Substitutions in a minibinder against MsrA

A histidine on a β-strand, flanked by aromatic and acidic side chains, marks the binding site on peptide-methionine (S)-S-oxide reductase MsrA from Mycoplasmoidaceae. The binder has 84 residues and faces this surface with two helices and the loop between them. All structures here are computed, and each outcome is a prediction about their interface rather than a measurement.

Target sequence: MGMIVIGGGCFWGVQHLIRDISGVYHTTVGYANANENRPITYSQVCSGTTGAVEVVEVFYNKKILPLERLLNIVFQHVDPTTLNQQGNDKGSQYRSGVYFTDINDLPKITQFLKNLQHQYNQPIVTEVEHLRNYFLAEEYHQNYLIKNPNGYCHIKF

Starting binder sequence: MSGLSPEERELVEDAREAVSLLAREIYERPPGDPRRMAEEMLEVGRDIARKMGLDEEIVLRIARRAVKEADEEAERIFVELARQ

The two are predicted to dock like this:
Amino acid sequence: MGMIVIGGGCFWGVQHLIRDISGVYHTTVGYANANENRPITYSQVCSGTTGAVEVVEVFYNKKILPLERLLNIVFQHVDPTTLNQQGNDKGSQYRSGVYFTDINDLPKITQFLKNLQHQYNQPIVTEVEHLRNYFLAEEYHQNYLIKNPNGYCHIKF
Amino acid sequence: MSGLSPEERELVEDAREAVSLLAREIYERPPGDPRRMAEEMLEVGRDIARKMGLDEEIVLRIARRAVKEADEEAERIFVELARQ
């Protein structure tokens, strides 16, 4: 069993992308690596003052789904070269990032991004950091595109 | 576990491990309310059962036990939500 936290723009679309990948058992959406370690809301994050990233918390089976394959699927749909935006969504909460709790994941993530760089002329700016804090987003954000199939999604399926 | 095939027993043990890990991650978060804990653990149990092809009742029993160990009010809410 593994856990990784991934930001790639609006978490509605990123969760929808990840939730049904073979080997993914459970996902939540939330706010990661806020400047202060206390609960925050969607509106506070959108104000740009919290430093938090919109992310998906991913629980997966490492035997079925190696971390590198999970990242490859995600980054086929997420532009890693755009700072503080993804598609039409602008703001620091939409920056791409990979946030780990197991230090053994760090070299796998950095090697993955090093290899991914060959696909881009612009520098990859995807953040790679230890997960410092995580705040579960409000319930109506969870699995939003299942609840609202015609809702906004920055990812083309 | 009696009446389960060896393959089903292995899957149930994998589910127990996954539920245990997820429960620990949820309990280590900054304090939330029992309702959010119950809601999340119910979704965890259902997701794991579906993804592993296990009887939902088996996995929800495992999840309920994990919730009960953490918070009696969360367990009460878990049971209520599971009946819906």

Substitutions are always in the binder. Each design is compared with the parent sequence, the best one up to that point.

Design 1. L22N and R29W alter a leucine in helix 1 that rests against target H26 and F59, and a loop arginine that forms a salt bridge with target E57 and touches Y134. Predicted affinity decreases sharply, and the binder has no reliable placement. Losing either the nonpolar contact or the charge pair could be responsible.

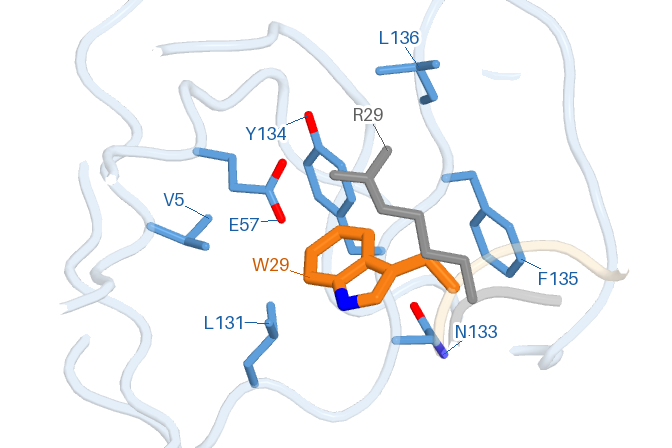
R29W on the parent's pose near target E57, L131 and Y134, with the old side chain gray, the new one orange and target residues blue, as in all close-ups. These views use one predicted model apiece and draw its polar contacts as dashes; the text goes by what most predictions agree on, which may be fewer bonds.

Design 2. E40R and V44S are both in helix 2, where E40 only grazes target H26, T28 and L136, and V44 lies against H26. The design scores far above the start and becomes the parent sequence. R40 contacts target L136 and pairs with E57, which binder R29 releases, while S44 keeps the H26 contact and adds a hydrogen bond. Both new polar interactions plausibly help, though this design cannot separate them.

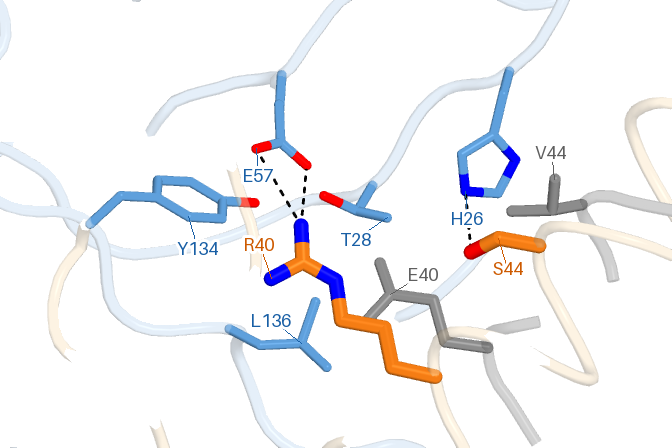
E40R and V44S with target H26, T28, E57 and L136.

Design 3. L22E puts a carboxylate in place of the leucine that now contacts target F59. The substitution is predicted to be highly damaging, and the docking becomes uncertain. A charge probably fits poorly beside an aromatic ring and near the acidic target E57. Loss of this leucine may also account for design 1.

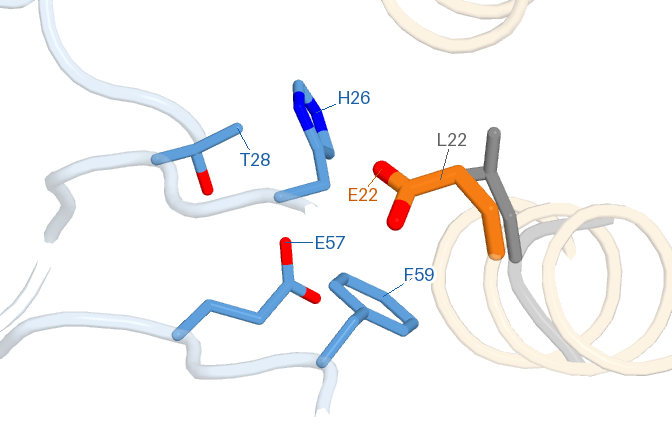
L22E on the parent's pose, near target H26, E57 and F59.

Design 4. E25D and E43D shorten two acidic residues. In helix 1, E25 touches target F59 and the like-charged E57; in helix 2, E43 is close to target E139. The pair ranks lower than the parent. D25 remains near E57 and F59, D43 has no consistent partner, and binder P30 loses target F135. Shortening seems to give up packing without removing the repulsion at E57.

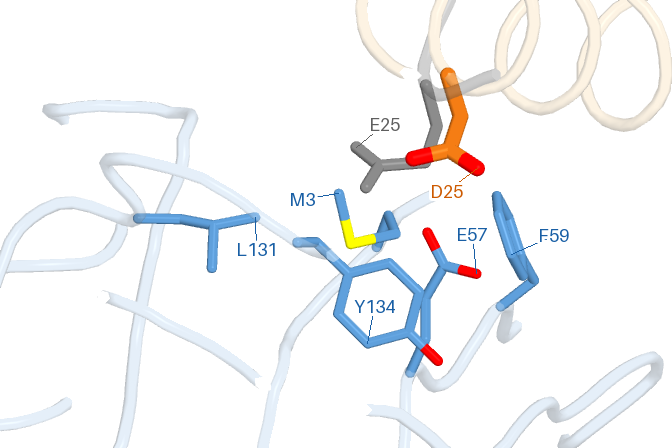
E25D with target E57, F59 and Y134.

Design 5. I48Y enlarges a helix 2 residue that makes only marginal contact with target Y25 and H26. Predicted affinity decreases steeply, and no dependable binding mode emerges. The ring may be too bulky for this space, but the contacts do not establish a cause.

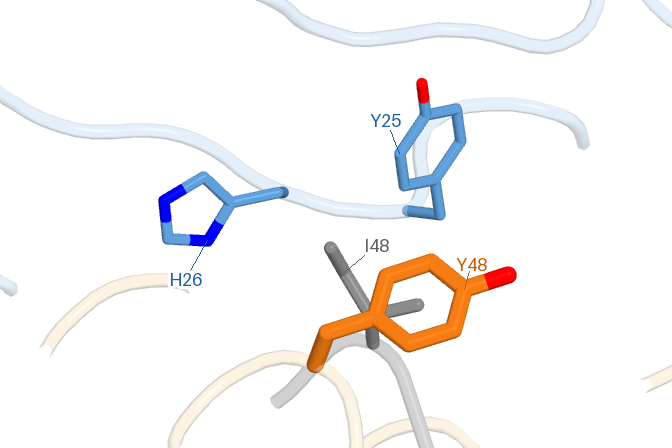
I48Y beside target Y25 and H26.

Design 6. D14Y replaces a helix 1 aspartate touching target M1, and M52I replaces a helix 2 methionine lying against target Y25. This design scores far below the parent, with its position on the target unresolved. Either the large ring or the stiffer, branched isoleucine might disturb the fit.

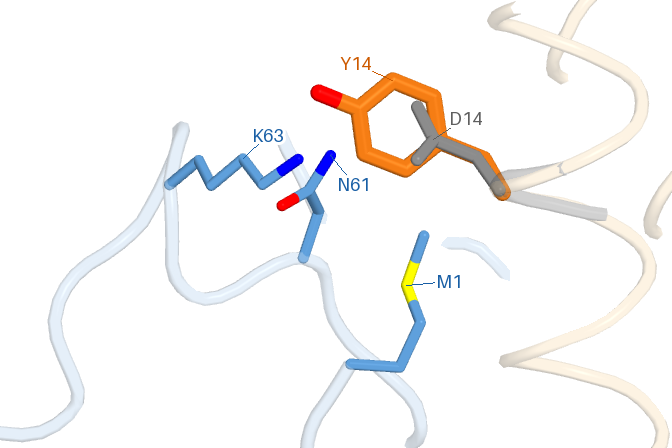
D14Y on the parent's pose, near target M1, N61 and K63.

Design 7. R29M removes the charge from the loop arginine, which in this parent touches target T101, L131 and Y134. Predicted affinity decreases. The binder shifts, M29 meets target L136 instead, and helix 1 trades contacts, with L21 leaving target M1 and G2 while A18 reaches F59. Arginine may hold the loop better, although it has no salt bridge to lose here.

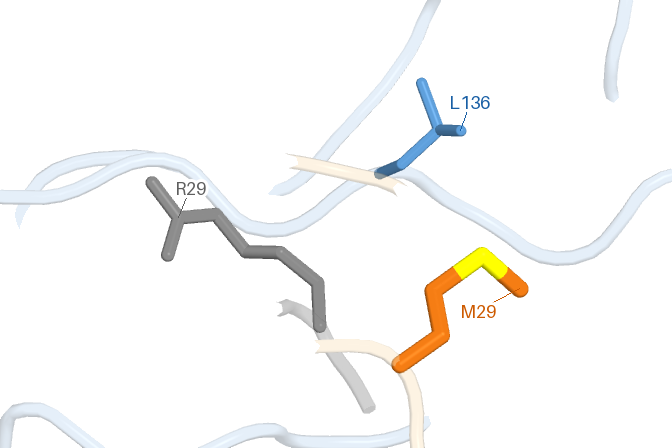
R29M near target L136, with the parent superimposed on the variant's pose.

Design 8. S44V and K51H both alter helix 2. S44 hydrogen-bonds to target H26, while K51 bonds to the backbone of target R19, pairs with D20 and lies along Y25. The combination is predicted to be severely damaging and leaves the pose in doubt. Valine cannot make the serine's hydrogen bond, and histidine is shorter than lysine and mostly neutral, so either could contribute.

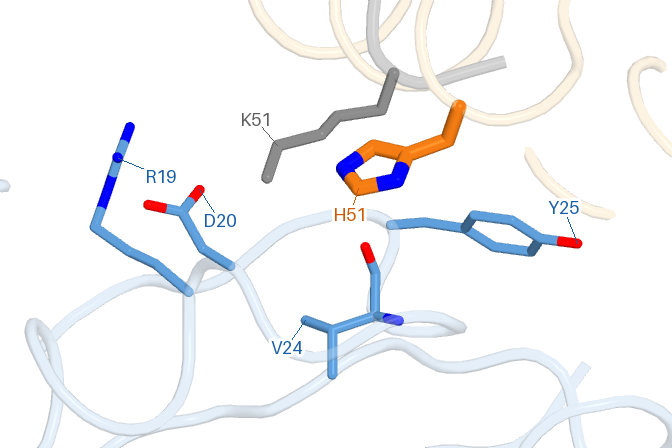
K51H with target R19, D20, V24 and Y25.

Design 9. K51F changes only the lysine that engages target R19, D20 and Y25. It ranks much lower than the parent. F51 contacts target G23, Y25 and N61 but makes neither polar interaction, and the binder also loses its S44 bond to H26 and its M52 contact with Y25. Aromatic packing appears to be a poor exchange for the lysine's charged tip.

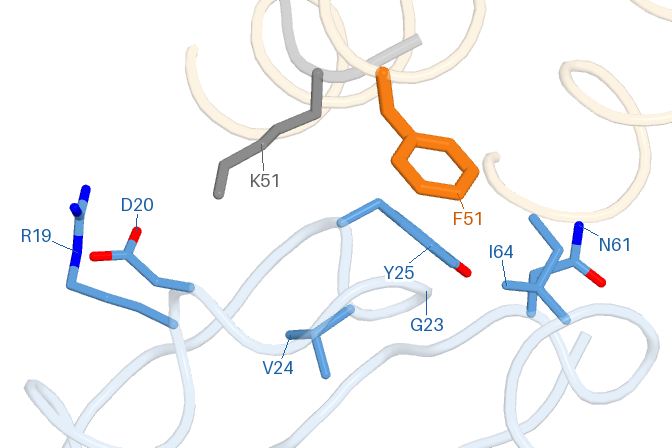
K51F among target R19, D20, G23, Y25 and N61.

Design 10. E25R reverses the charge of the helix 1 glutamate that sits against target E57 and F59. Predicted affinity increases, and the substitution is carried forward. R25 forms a salt bridge with E57 and contacts target Y134. The binder shifts, bringing L11, A18 and L22 against target Y25, F59 and H26, respectively. Turning repulsion into attraction is the likely benefit, one that the aspartate in design 4 could not offer.

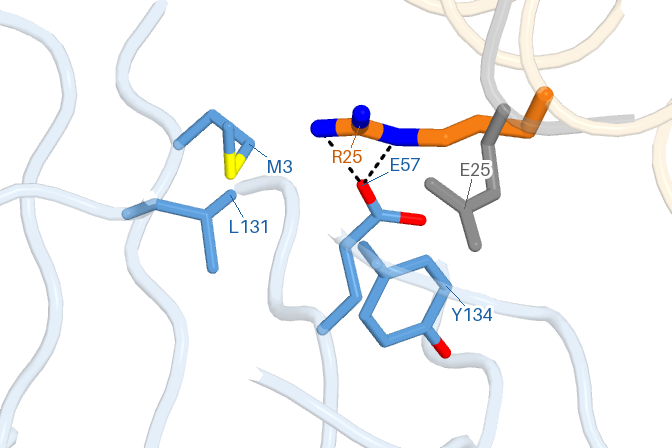
E25R with target E57, L131 and Y134, with the parent superimposed on the variant's pose.

Design 11. S44V, this time alone, replaces the serine that touches and hydrogen-bonds to target H26. The result scores well below the parent, by a large margin. V44 still touches H26 but cannot bond to it, and binder L11, A18 and R40 lose contacts with target Y25, F59 and Q142. The small hydroxyl group apparently helps seat the whole interface, which suggests that V44S contributes to the gain in design 2.

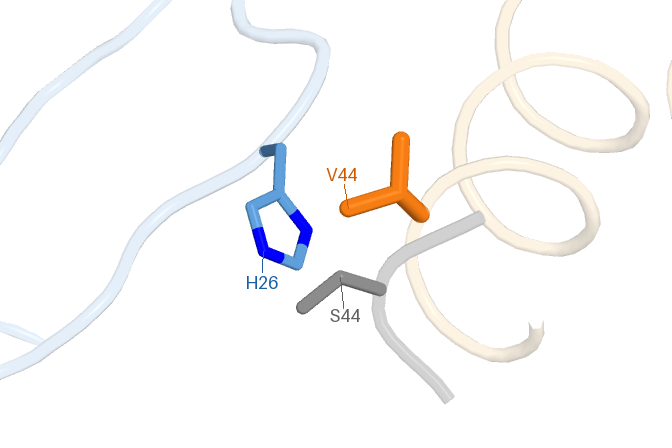
S44V beside target H26.

Design 12. A18V and L21I modify helix 1, where A18 touches target F59 and L21 touches M3 and F59. Together they are predicted to be advantageous, and both enter the parent sequence. V18 contacts M1 as well as F59, while I21 keeps F59 and gives up M3. The branched side chains may fit this nonpolar patch more closely, though neither is tested alone.

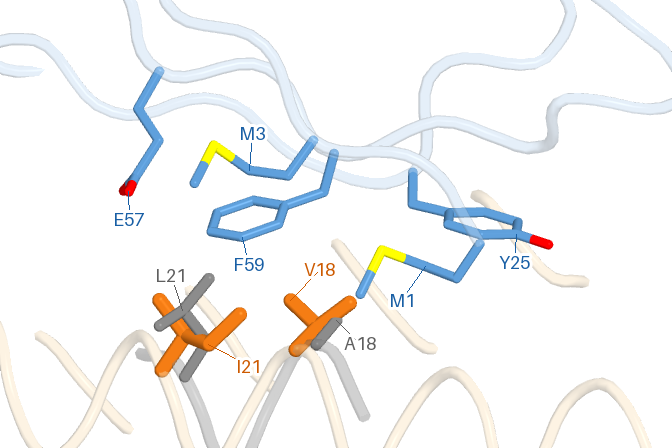
A18V and L21I with target M1, M3 and F59.

Design 13. E17D shortens a helix 1 glutamate that contacts target M1. The change is predicted to be tolerated, ranking about level with the parent, which is retained. D17 scarcely reaches M1, so this contact probably contributes little.

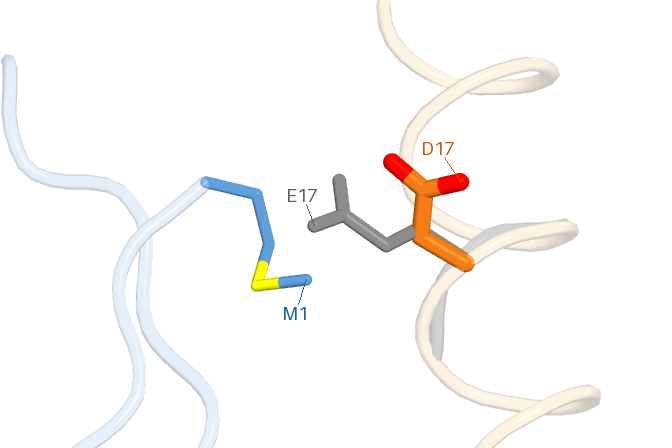
E17D beside target M1.

Design 14. M52Q puts a polar amide in place of the methionine resting on target Y25. The design ranks lower. Q52 still touches Y25, so the list of partners does not explain the difference. The ring may prefer a flexible, nonpolar neighbor, which would also fit the result with isoleucine in design 6.

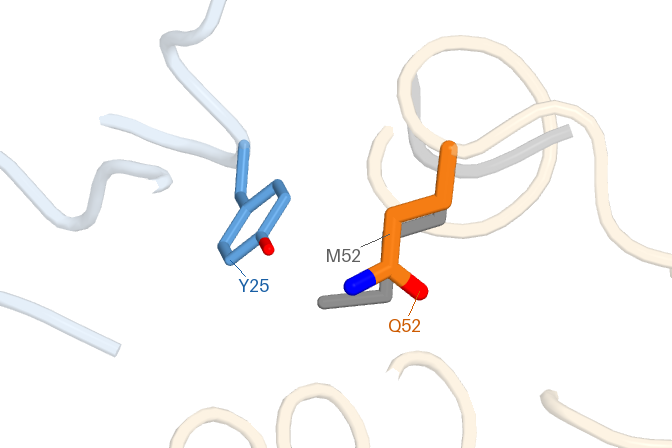
M52Q beside target Y25.

Design 15. I26M alters a helix 1 residue in faint contact with target L136, and K51F again replaces the lysine that engages target R19, D20 and Y25. Predicted affinity decreases. M26 finds no lasting partner, and F51 retains only Y25. Loss of the lysine's polar bonds is the likelier cause, given design 9, though I26M is not isolated.

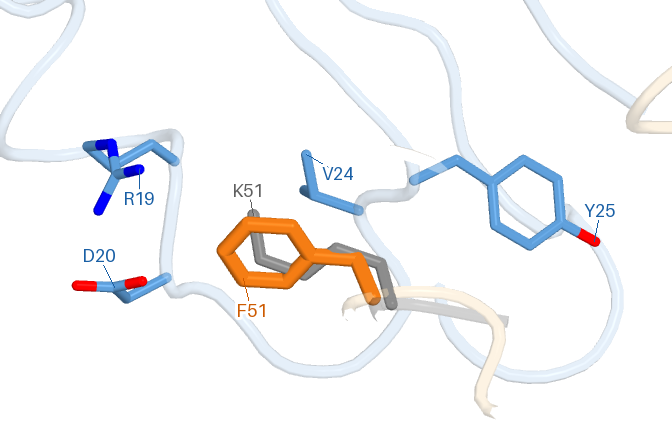
K51F with target R19, D20, V24 and Y25.

The best design overall is design 12, which carries A18V, L21I, E25R, E40R and V44S. It ranks far higher than the start, and its interface is predicted with confidence.

Final binder sequence: MSGLSPEERELVEDAREVVSILARRIYERPPGDPRRMAERMLESGRDIARKMGLDEEIVLRIARRAVKEADEEAERIFVELARQ

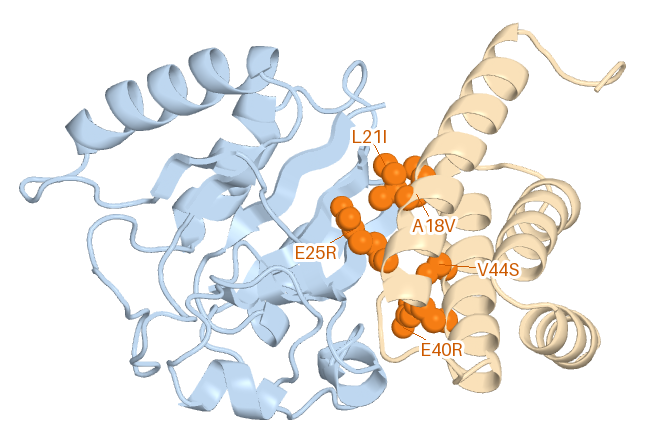
The final complex, with the target pale blue, the binder pale orange and side chains that differ from the start as orange spheres.

The predictions favor a small hydrogen-bonding side chain at binder position 44, facing target H26. In the final model, binder D47 also bonds to this histidine, and L22 and I48 lie against it. Beside it, target F59 and M1 favor nonpolar partners, with binder V18, I21 and L22 covering the phenylalanine. Target Y25 is best served by methionine at position 52 and by lysine at 51, which also reaches target D20 and the R19 backbone.

The acidic parts of the site favor positive charge. Binder R25 pairs with target E57, and in the final pose R29 pairs with E138 and R40 with E139, although these last two arginines change partners between designs. Position 17 accepts either acidic residue. The predictions argue against an acid at 22 or 25, methionine at 29, valine at 44, tyrosine at 48, phenylalanine at 51 and glutamine at 52.